Nanobody substitutions against a Paenibacillus GCN5 family acetyltransferase

The starting design is a nanobody (VHH) set against a GCN5 family acetyltransferase from Paenibacillus, or possibly one domain of it. The structures are computed, and every verdict on binding derives from them rather than from measurement.

Target: MTNLIVHEVADLNAADLTEILRESTEEGHRHINRLLREYITGTNRFDQESEALFACRMDHRLIGICGLNRDPYAEANIGRVRRLYVLKEFRGHGVGRRLVEAVIHMASSHYSKLVLKTDNPQASEFYKRLGFREISNNGLVTHELQF

Starting design: QVQLQESGGGLVQAGGSLTLSCAVSGLISSIKATGWFRQAPGKEREFVAAIREFTGVAYYTDSVKGRFTISRDNAKNTVFLQMNSLKPEDTAVYYCAAAETGSRRRLANPEAYDYWGQGTQVTVSS

The predicted pose of the binder on its target:
Amino acid sequence: MTNLIVHEVADLNAADLTEILRESTEEGHRHINRLLREYITGTNRFDQESEALFACRMDHRLIGICGLNRDPYAEANIGRVRRLYVLKEFRGHGVGRRLVEAVIHMASSHYSKLVLKTDNPQASEFYKRLGFREISNNGLVTHELQF
Amino acid sequence: QVQLQESGGGLVQAGGSLTLSCAVSGLISSIKATGWFRQAPGKEREFVAAIREFTGVAYYTDSVKGRFTISRDNAKNTVFLQMNSLKPEDTAVYYCAAAETGSRRRLANPEAYDYWGQGTQVTVSS
Repeated sequence: MTNLIVHEVADLNAADLTEILRESTEEGHRHINRLLREYITGTNRFDQESEALFACRMDHRLIGICGLNRDPYAEANIGRVRRLYVLKEFRGHGVGRRLVEAVIHMASSHYSKLVLKTDNPQASEFYKRLGFREISNNGLVTHELQF
Repeated sequence: QVQLQESGGGLVQAGGSLTLSCAVSGLISSIKATGWFRQAPGKEREFVAAIREFTGVAYYTDSVKGRFTISRDNAKNTVFLQMNSLKPEDTAVYYCAAAETGSRRRLANPEAYDYWGQGTQVTVSS
């Protein structure tokens, strides 16, 4: 292992996602399959001016992913954290933090607020440690970060 | 107010290379993306490449992937388009464009861009 690099992906290769897709599916998650399907069909390539898809790599191995979309449920000026996944082997090593920090950093220049939805209590605590506040009673948003 | 000045166009034989430059001046701190578009006679203006200012990451249209490279010299506020392995179908007027505001438009959409240069002619002969 030489180093971990977080970077924007302009052209996602489906082969790079094989390990993440397999593992996330085994854990019962659907959002990575949805990411790939939407990317391939062109319905969400994270390519609007204010969007980006970030990957974390160890050498050539893609070990984590997270994106920033404009919030499709809001009128304007709100970003949404999308498609966070980190290979189980690399959890607890700061990969998720670095990915979401990249999303936050970009979002702070483009949006007034960054939102997300998660029903997972561990994910909720993770996001709160990064500065998100839990909010109640919204079927589309569970956490927000005001800029 | 942002001003864009292209340079570097010319005549080149098929298989050759050319580097275009776009000097960006004015209120450049507001620029979120810079791109290159091209327009051949009788055709619509088409996307070639763009660089997202925040990340420095480049986007390309499929027909130029592997042949063209967009890059930025931060010290000189200049964006470059290196064009290698040129083909006659690359013949066009090339325009530099800059996006100032967070649009809901894709980087490949010319409507995402607020400022445009005057264009520079690239002619690739067989």

Residues are numbered sequentially along each chain, not by an antibody scheme. The binder's CDR2 lies across the target's strand residue E8 and reaches a helix bearing H105, M106, S109 and H110. CDR3 follows the target loop containing D47, Q48 and E49, while K32 of CDR1 touches that loop and the helix. Framework residue K65 forms a salt bridge with target D11.

Substitutions always refer to the binder. Each candidate is made from, and compared with, the best design so far, called the reference.

1. Binder V57 in CDR2 rests against target E8 and A10. L107 in CDR3 touches target E49 and shares a backbone hydrogen bond with D47. What does V57→T/L107→V do? Prediction: It is computed to be strongly unfavorable, and the starting design remains the reference. No reliable binding mode emerges. Added polarity at 57 or a shorter, branched side chain at 107 could be responsible.

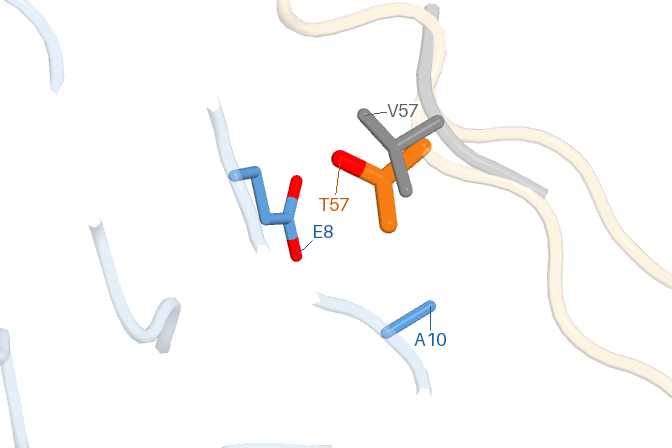
V57→T near target E8 and A10, overlaid on the reference pose, with the old side chain gray, the new one orange and target residues blue. Dashes in these pictures mark polar contacts in a single prediction; the text follows the consensus of the predictions, so the two can differ.

2. Binder F54 in CDR2 covers the target helix at H105, M106, S109 and H110, while R105 in CDR3 only grazes target Q48 and E49. How does F54→Y/R105→N fare? Prediction: Predicted affinity decreases sharply, and the binder cannot be placed with confidence. The extra hydroxyl may crowd the helix, or the lost positive charge may matter near the acidic loop.

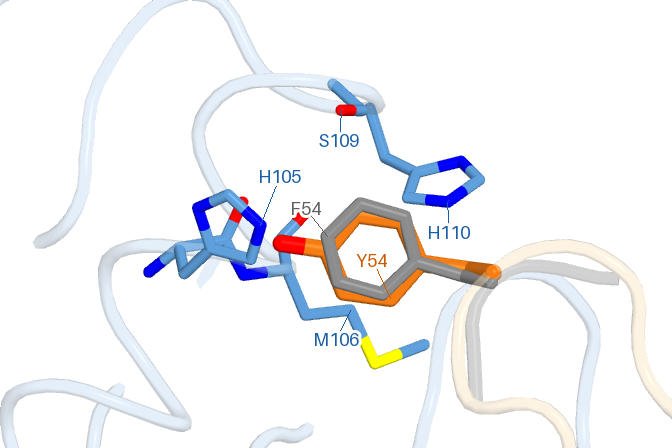
F54→Y beside target H105, M106, S109 and H110.

3. Binder R52 in CDR2 forms a salt bridge with target E8, contacts M106, and hydrogen-bonds to the backbone of Q48, E49 and E51. What follows from R52→F? Prediction: This substitution is predicted to destabilize the complex greatly, leaving no dependable pose. A phenyl ring offers neither charge nor hydrogen-bond donors, so it probably cannot tie the target's strand and loop together as arginine does.

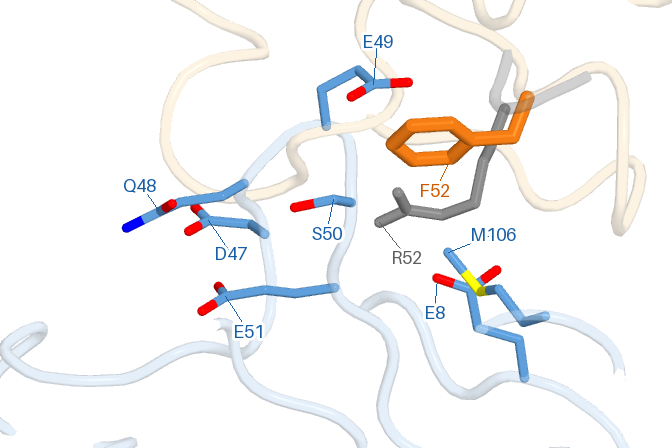
R52→F overlaid on the reference pose, among target E8, D47 to E51 and M106.

4. Binder R105 lies at the fringe of target Q48 and E49. What is the effect of R105→M alone? Prediction: The predicted effect is negative, and the binder's placement becomes uncertain. So faint a contact hardly explains this, although a positive charge near the acidic loop may help at a distance.

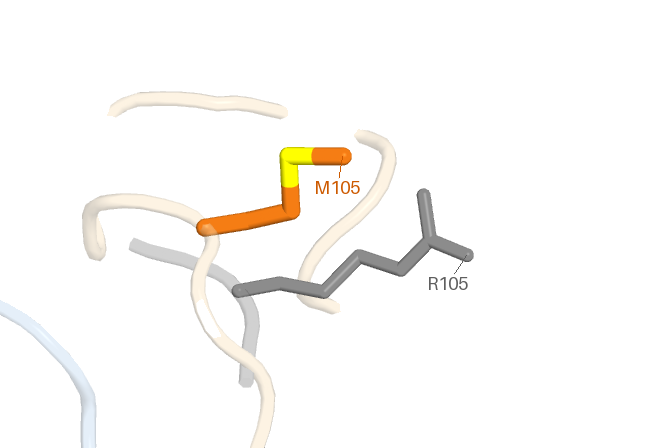
R105→M, with no target residue close enough to draw.

5. Binder S30 in CDR1 has no consistent partner on the target. How does S30→R compare? Prediction: It is expected to reduce affinity greatly, and no trustworthy pose is found. The contacts offer no explanation; the long side chain might disturb the shape of CDR1.

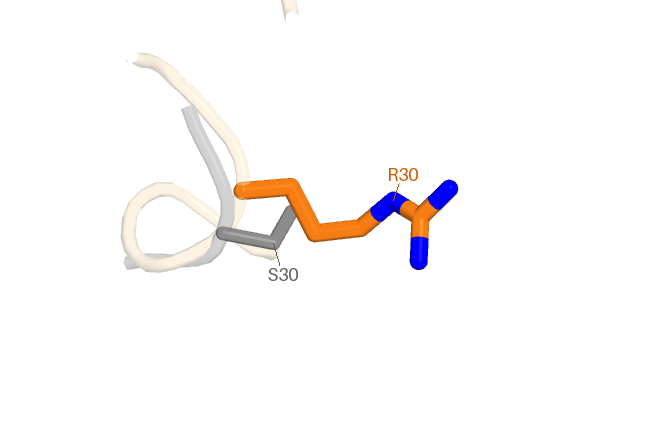
S30→R, with no target residue within drawing range.

6. Binder V57 touches target E8 and A10, A99 in CDR3 makes no lasting contact, and L107 meets target D47 and E49. What comes of V57→A/A99→I/L107→F? Prediction: Predicted affinity increases substantially, and this candidate becomes the reference. A57 retains only E8, I99 now reaches E49, and F107 keeps the contacts leucine made. Elsewhere, binder S103 gains hydrogen bonds with target S50, and binder R104 gains one to the backbone of target A76. Binder R52 gives up its bond to Q48, and binder F54 withdraws from S109 and H110. Larger nonpolar groups may cradle the carbon stem of E49 better, but no single substitution can be credited.

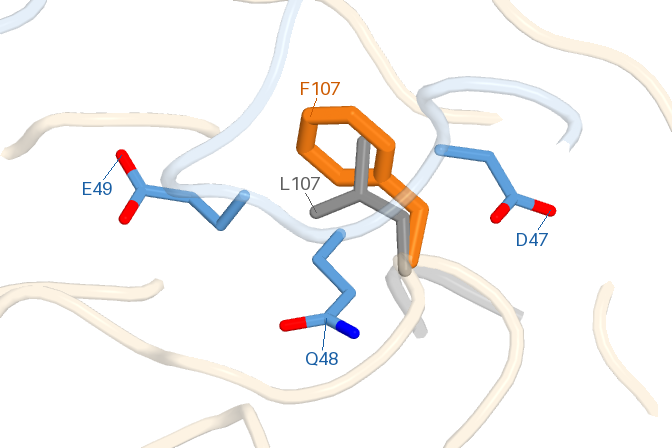
L107→F alongside target D47, Q48 and E49.

7. Binder F54 now contacts target H105 and M106. In CDR3, S103 bonds through its backbone to target E49 and S50, and R105 shares a backbone hydrogen bond with E49. What does F54→P/S103→L/R105→P bring? Prediction: The combination is computed to be highly unfavorable, with no settled binding mode. Proline restricts the backbone and lacks an amide hydrogen, which plausibly suits these loops poorly, though the leucine may also contribute.

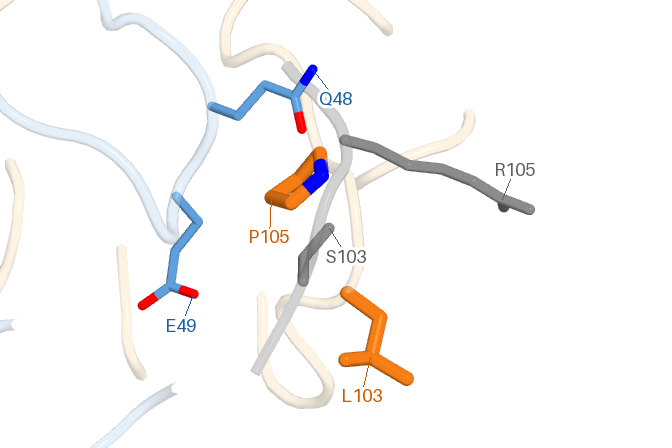
S103→L and R105→P near target Q48 and E49.

8. Binder R52 pairs with target E8, touches M106 and bonds to the backbone of E49 and E51. How does the complex respond to R52→H? Prediction: The predicted effect is strongly negative, and the pose is no longer well defined. Histidine can donate hydrogen bonds, but it is shorter and mostly neutral, so it probably cannot serve all these partners at once.

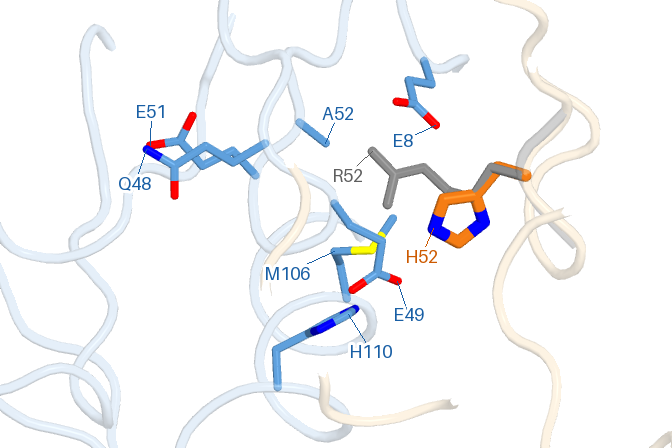
R52→H overlaid on the reference pose, near target E8, E49, E51 and M106.

9. Binder F54 leans on H105 and M106 of the target helix. What happens with F54→Q? Prediction: The substitution is expected to enhance affinity, and it is carried into the new reference. Q54 keeps both contacts and adds a hydrogen bond to target H105. This partly polar patch seems to suit a flexible side chain that can lie against methionine while its amide engages histidine.

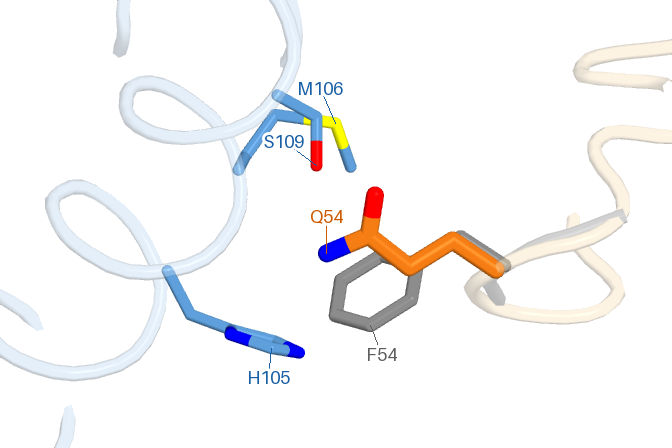
F54→Q beside target H105, M106 and S109.

10. Binder K32 touches target E49 and bonds to the backbone of S109. R104 in CDR3 contacts target R70 and hydrogen-bonds to N77 and the backbone of H110, while F107 meets target D47 and E49. What is the result of K32→R/R104→L/F107→I? Prediction: Predicted affinity decreases steeply, and no convincing placement remains. Leucine cannot make arginine's side-chain hydrogen bonds, but a bulkier group at 32 or the lost ring at 107 could matter as much.

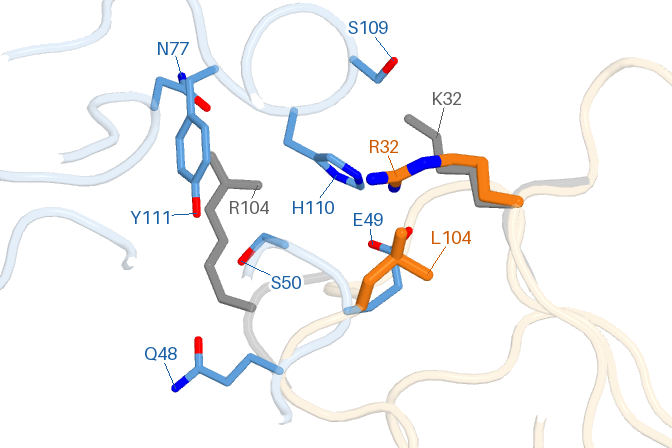
R104→L and K32→R overlaid on the reference pose, near target E49, N77, S109 and H110.

11. Binder Q54 hydrogen-bonds to target H105 and touches M106, while A58 in CDR2 just brushes target A10. Where does Q54→F/A58→T lead? Prediction: The pair is predicted to destabilize the complex markedly. F54 still contacts both helix residues but lacks the hydrogen bond, and T58 remains marginal. Binder Y59 stops resting against target E8 and D47, although binder R52 gains a salt bridge with E49. Undoing candidate 9 probably explains part of the loss, and threonine may add to it by shifting its neighbor Y59.

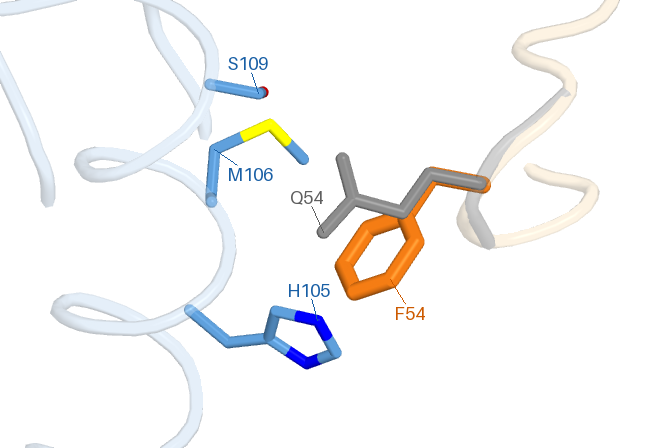
Q54→F beside target H105, M106 and S109.

12. Binder K32 contacts target E49 and the backbone of S109. Y59 in CDR2 hydrogen-bonds to target E8 and lies against E8, A10 and D47. How does K32→S/Y59→W fare? Prediction: It is computed to be favorable, and both substitutions join the reference. S32 trades the bond to S109 for one to E49. W59 gives up the E8 hydrogen bond and the D47 contact, but still covers E8 and A10 and bonds to the A10 backbone. Binder G102 and R104 gain backbone hydrogen bonds to E49, and F107 reaches target Q48. The small serine may let CDR3 close around E49, though its share cannot be separated from tryptophan's.

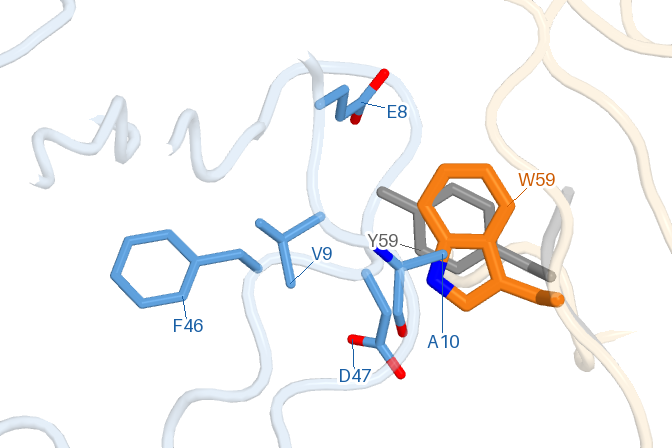
Y59→W near target E8, A10 and D47.

13. Binder A58 sits at the edge of target A10, and the backbone of binder S103 hydrogen-bonds to target E49. What does A58→S/S103→F do? Prediction: The predicted effect is large and negative. S58 stays peripheral, while F103 settles against target N77, H110 and Y111 and no longer bonds to E49. Binder I99 and R104 also lose their hold on E49, and R104 loses its bond to H110. The ring may pull CDR3 away from the glutamate, although it is not tested alone.

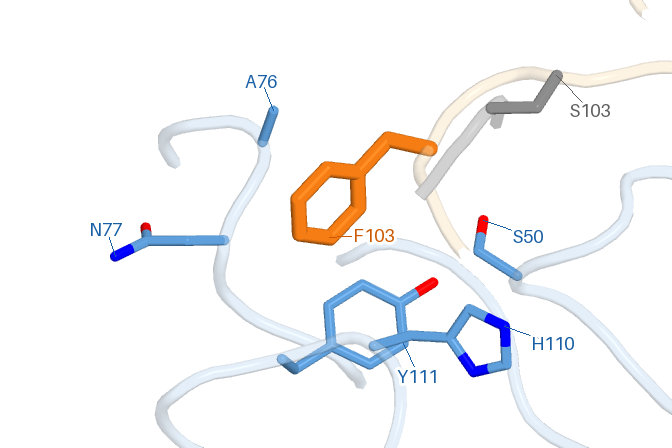
S103→F near target N77, H110 and Y111, with the old binder overlaid on the new pose.

14. Binder R52 links target E8 to the backbone of E49 and E51, and R106 in CDR3 forms a salt bridge with target D47. What follows from R52→P/R106→E? Prediction: The pair is expected to reduce affinity severely, and the binding mode is unresolved. Both salt bridges become impossible, and glutamate at 106 would likely repel D47.

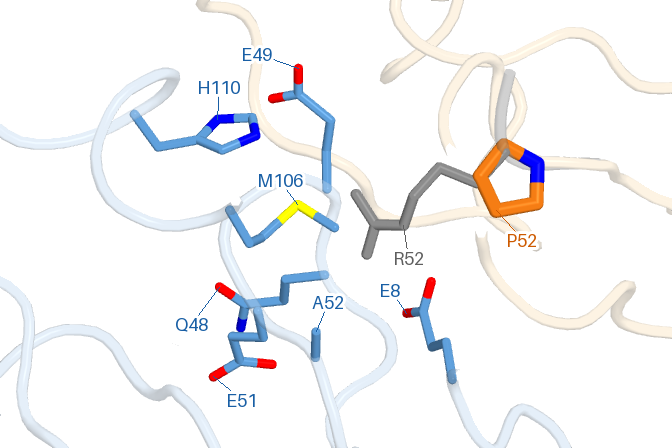
R52→P overlaid on the reference pose, near target E8, E49, E51 and M106.

15. Binder T55 in CDR2 touches target E8 and hydrogen-bonds to it. What is the effect of T55→A? Prediction: Predicted affinity decreases. A55 makes no persistent contact, and binder R104 loses its backbone bond to target E49. The threonine hydroxyl probably helps secure the carboxylate of E8, which a methyl group cannot do.

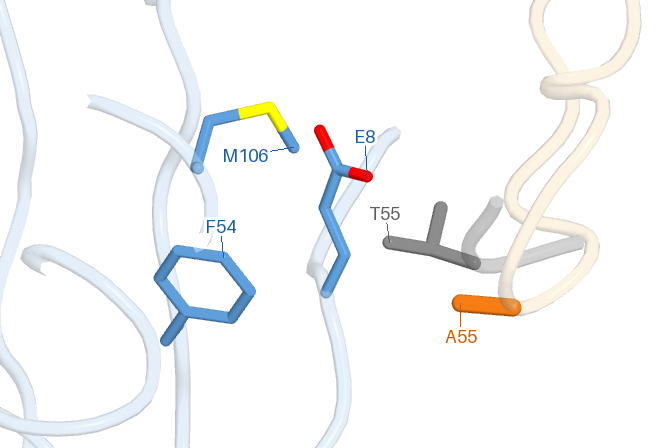
T55→A near target E8, F54 and M106.

16. Binder R52 pairs with target E8 and bonds to the E49 and E51 backbone. A57 also touches E8, and the backbone of G102 in CDR3 bonds to target E49. How does R52→K/A57→I/G102→A compare? Prediction: It is computed to be very unfavorable, with no credible pose. Lysine keeps the charge but lacks arginine's broad array of donors. Added bulk at 57 or lost flexibility at 102 could also be the cause.

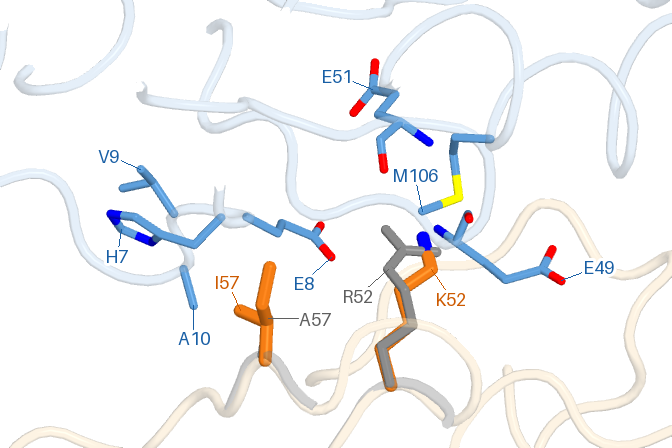
R52→K and A57→I overlaid on the reference pose, near target E8, A10, E49 and E51.

17. Binder R52 engages target E8, E49, E51 and M106, whereas E100 in CDR3 only skims target E49. What comes of R52→S/E100→D? Prediction: This candidate is predicted to destabilize the complex considerably, and its placement is unreliable. Serine is probably too short to span arginine's partners, consistent with the other replacements at 52. The role of D100 is unknown.

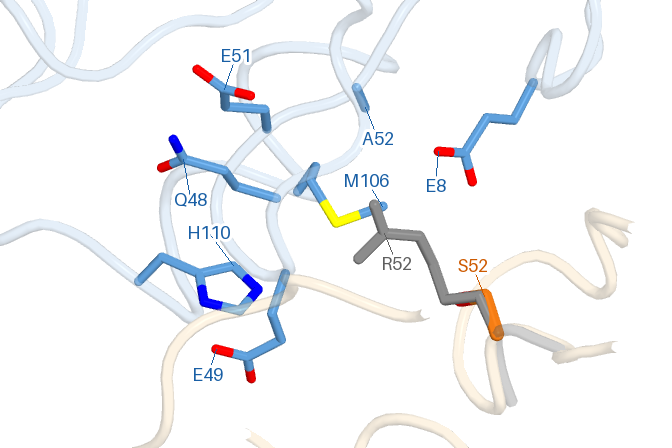
R52→S overlaid on the reference pose, near target E8, E49, E51 and M106.

The best design overall is candidate 12, carrying K32→S/F54→Q/V57→A/Y59→W/A99→I/L107→F. Its modelled interface is confident, and its predicted affinity is far above that of the start.

Final design: QVQLQESGGGLVQAGGSLTLSCAVSGLISSISATGWFRQAPGKEREFVAAIREQTGAAWYTDSVKGRFTISRDNAKNTVFLQMNSLKPEDTAVYYCAAIETGSRRRFANPEAYDYWGQGTQVTVSS

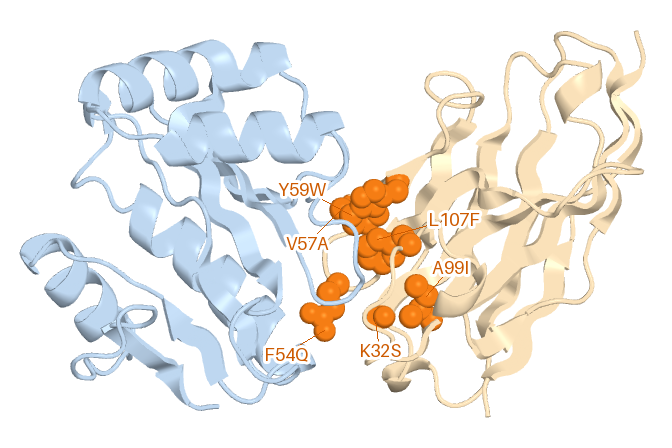
The final complex, with the target pale blue, the binder pale orange and side chains that differ from the start as orange spheres.

The predictions favor a binder that surrounds two target glutamates, E8 and E49. Around E8, they favor arginine at binder position 52, which also bonds to the target loop's backbone, and a hydroxyl at 55. Small A57 and broad W59 complete this patch, though both arrive in combinations. Glutamine at 54 is preferred to phenylalanine, but it is not among the steady contacts of the final model.

Around E49, the favored arrangement has a small donor at binder position 32, large nonpolar side chains at 99 and 107, and backbone hydrogen bonds from 102 to 105. Binder R106 and K65 supply positive partners for target D47 and D11.

The predictions argue against replacing R52, removing the T55 hydroxyl, or introducing methionine at 105 or arginine at 30. On weaker evidence from combined substitutions, they also disfavor bulk or proline within 102 to 105, valine or isoleucine at 107, and a negative charge facing target D47.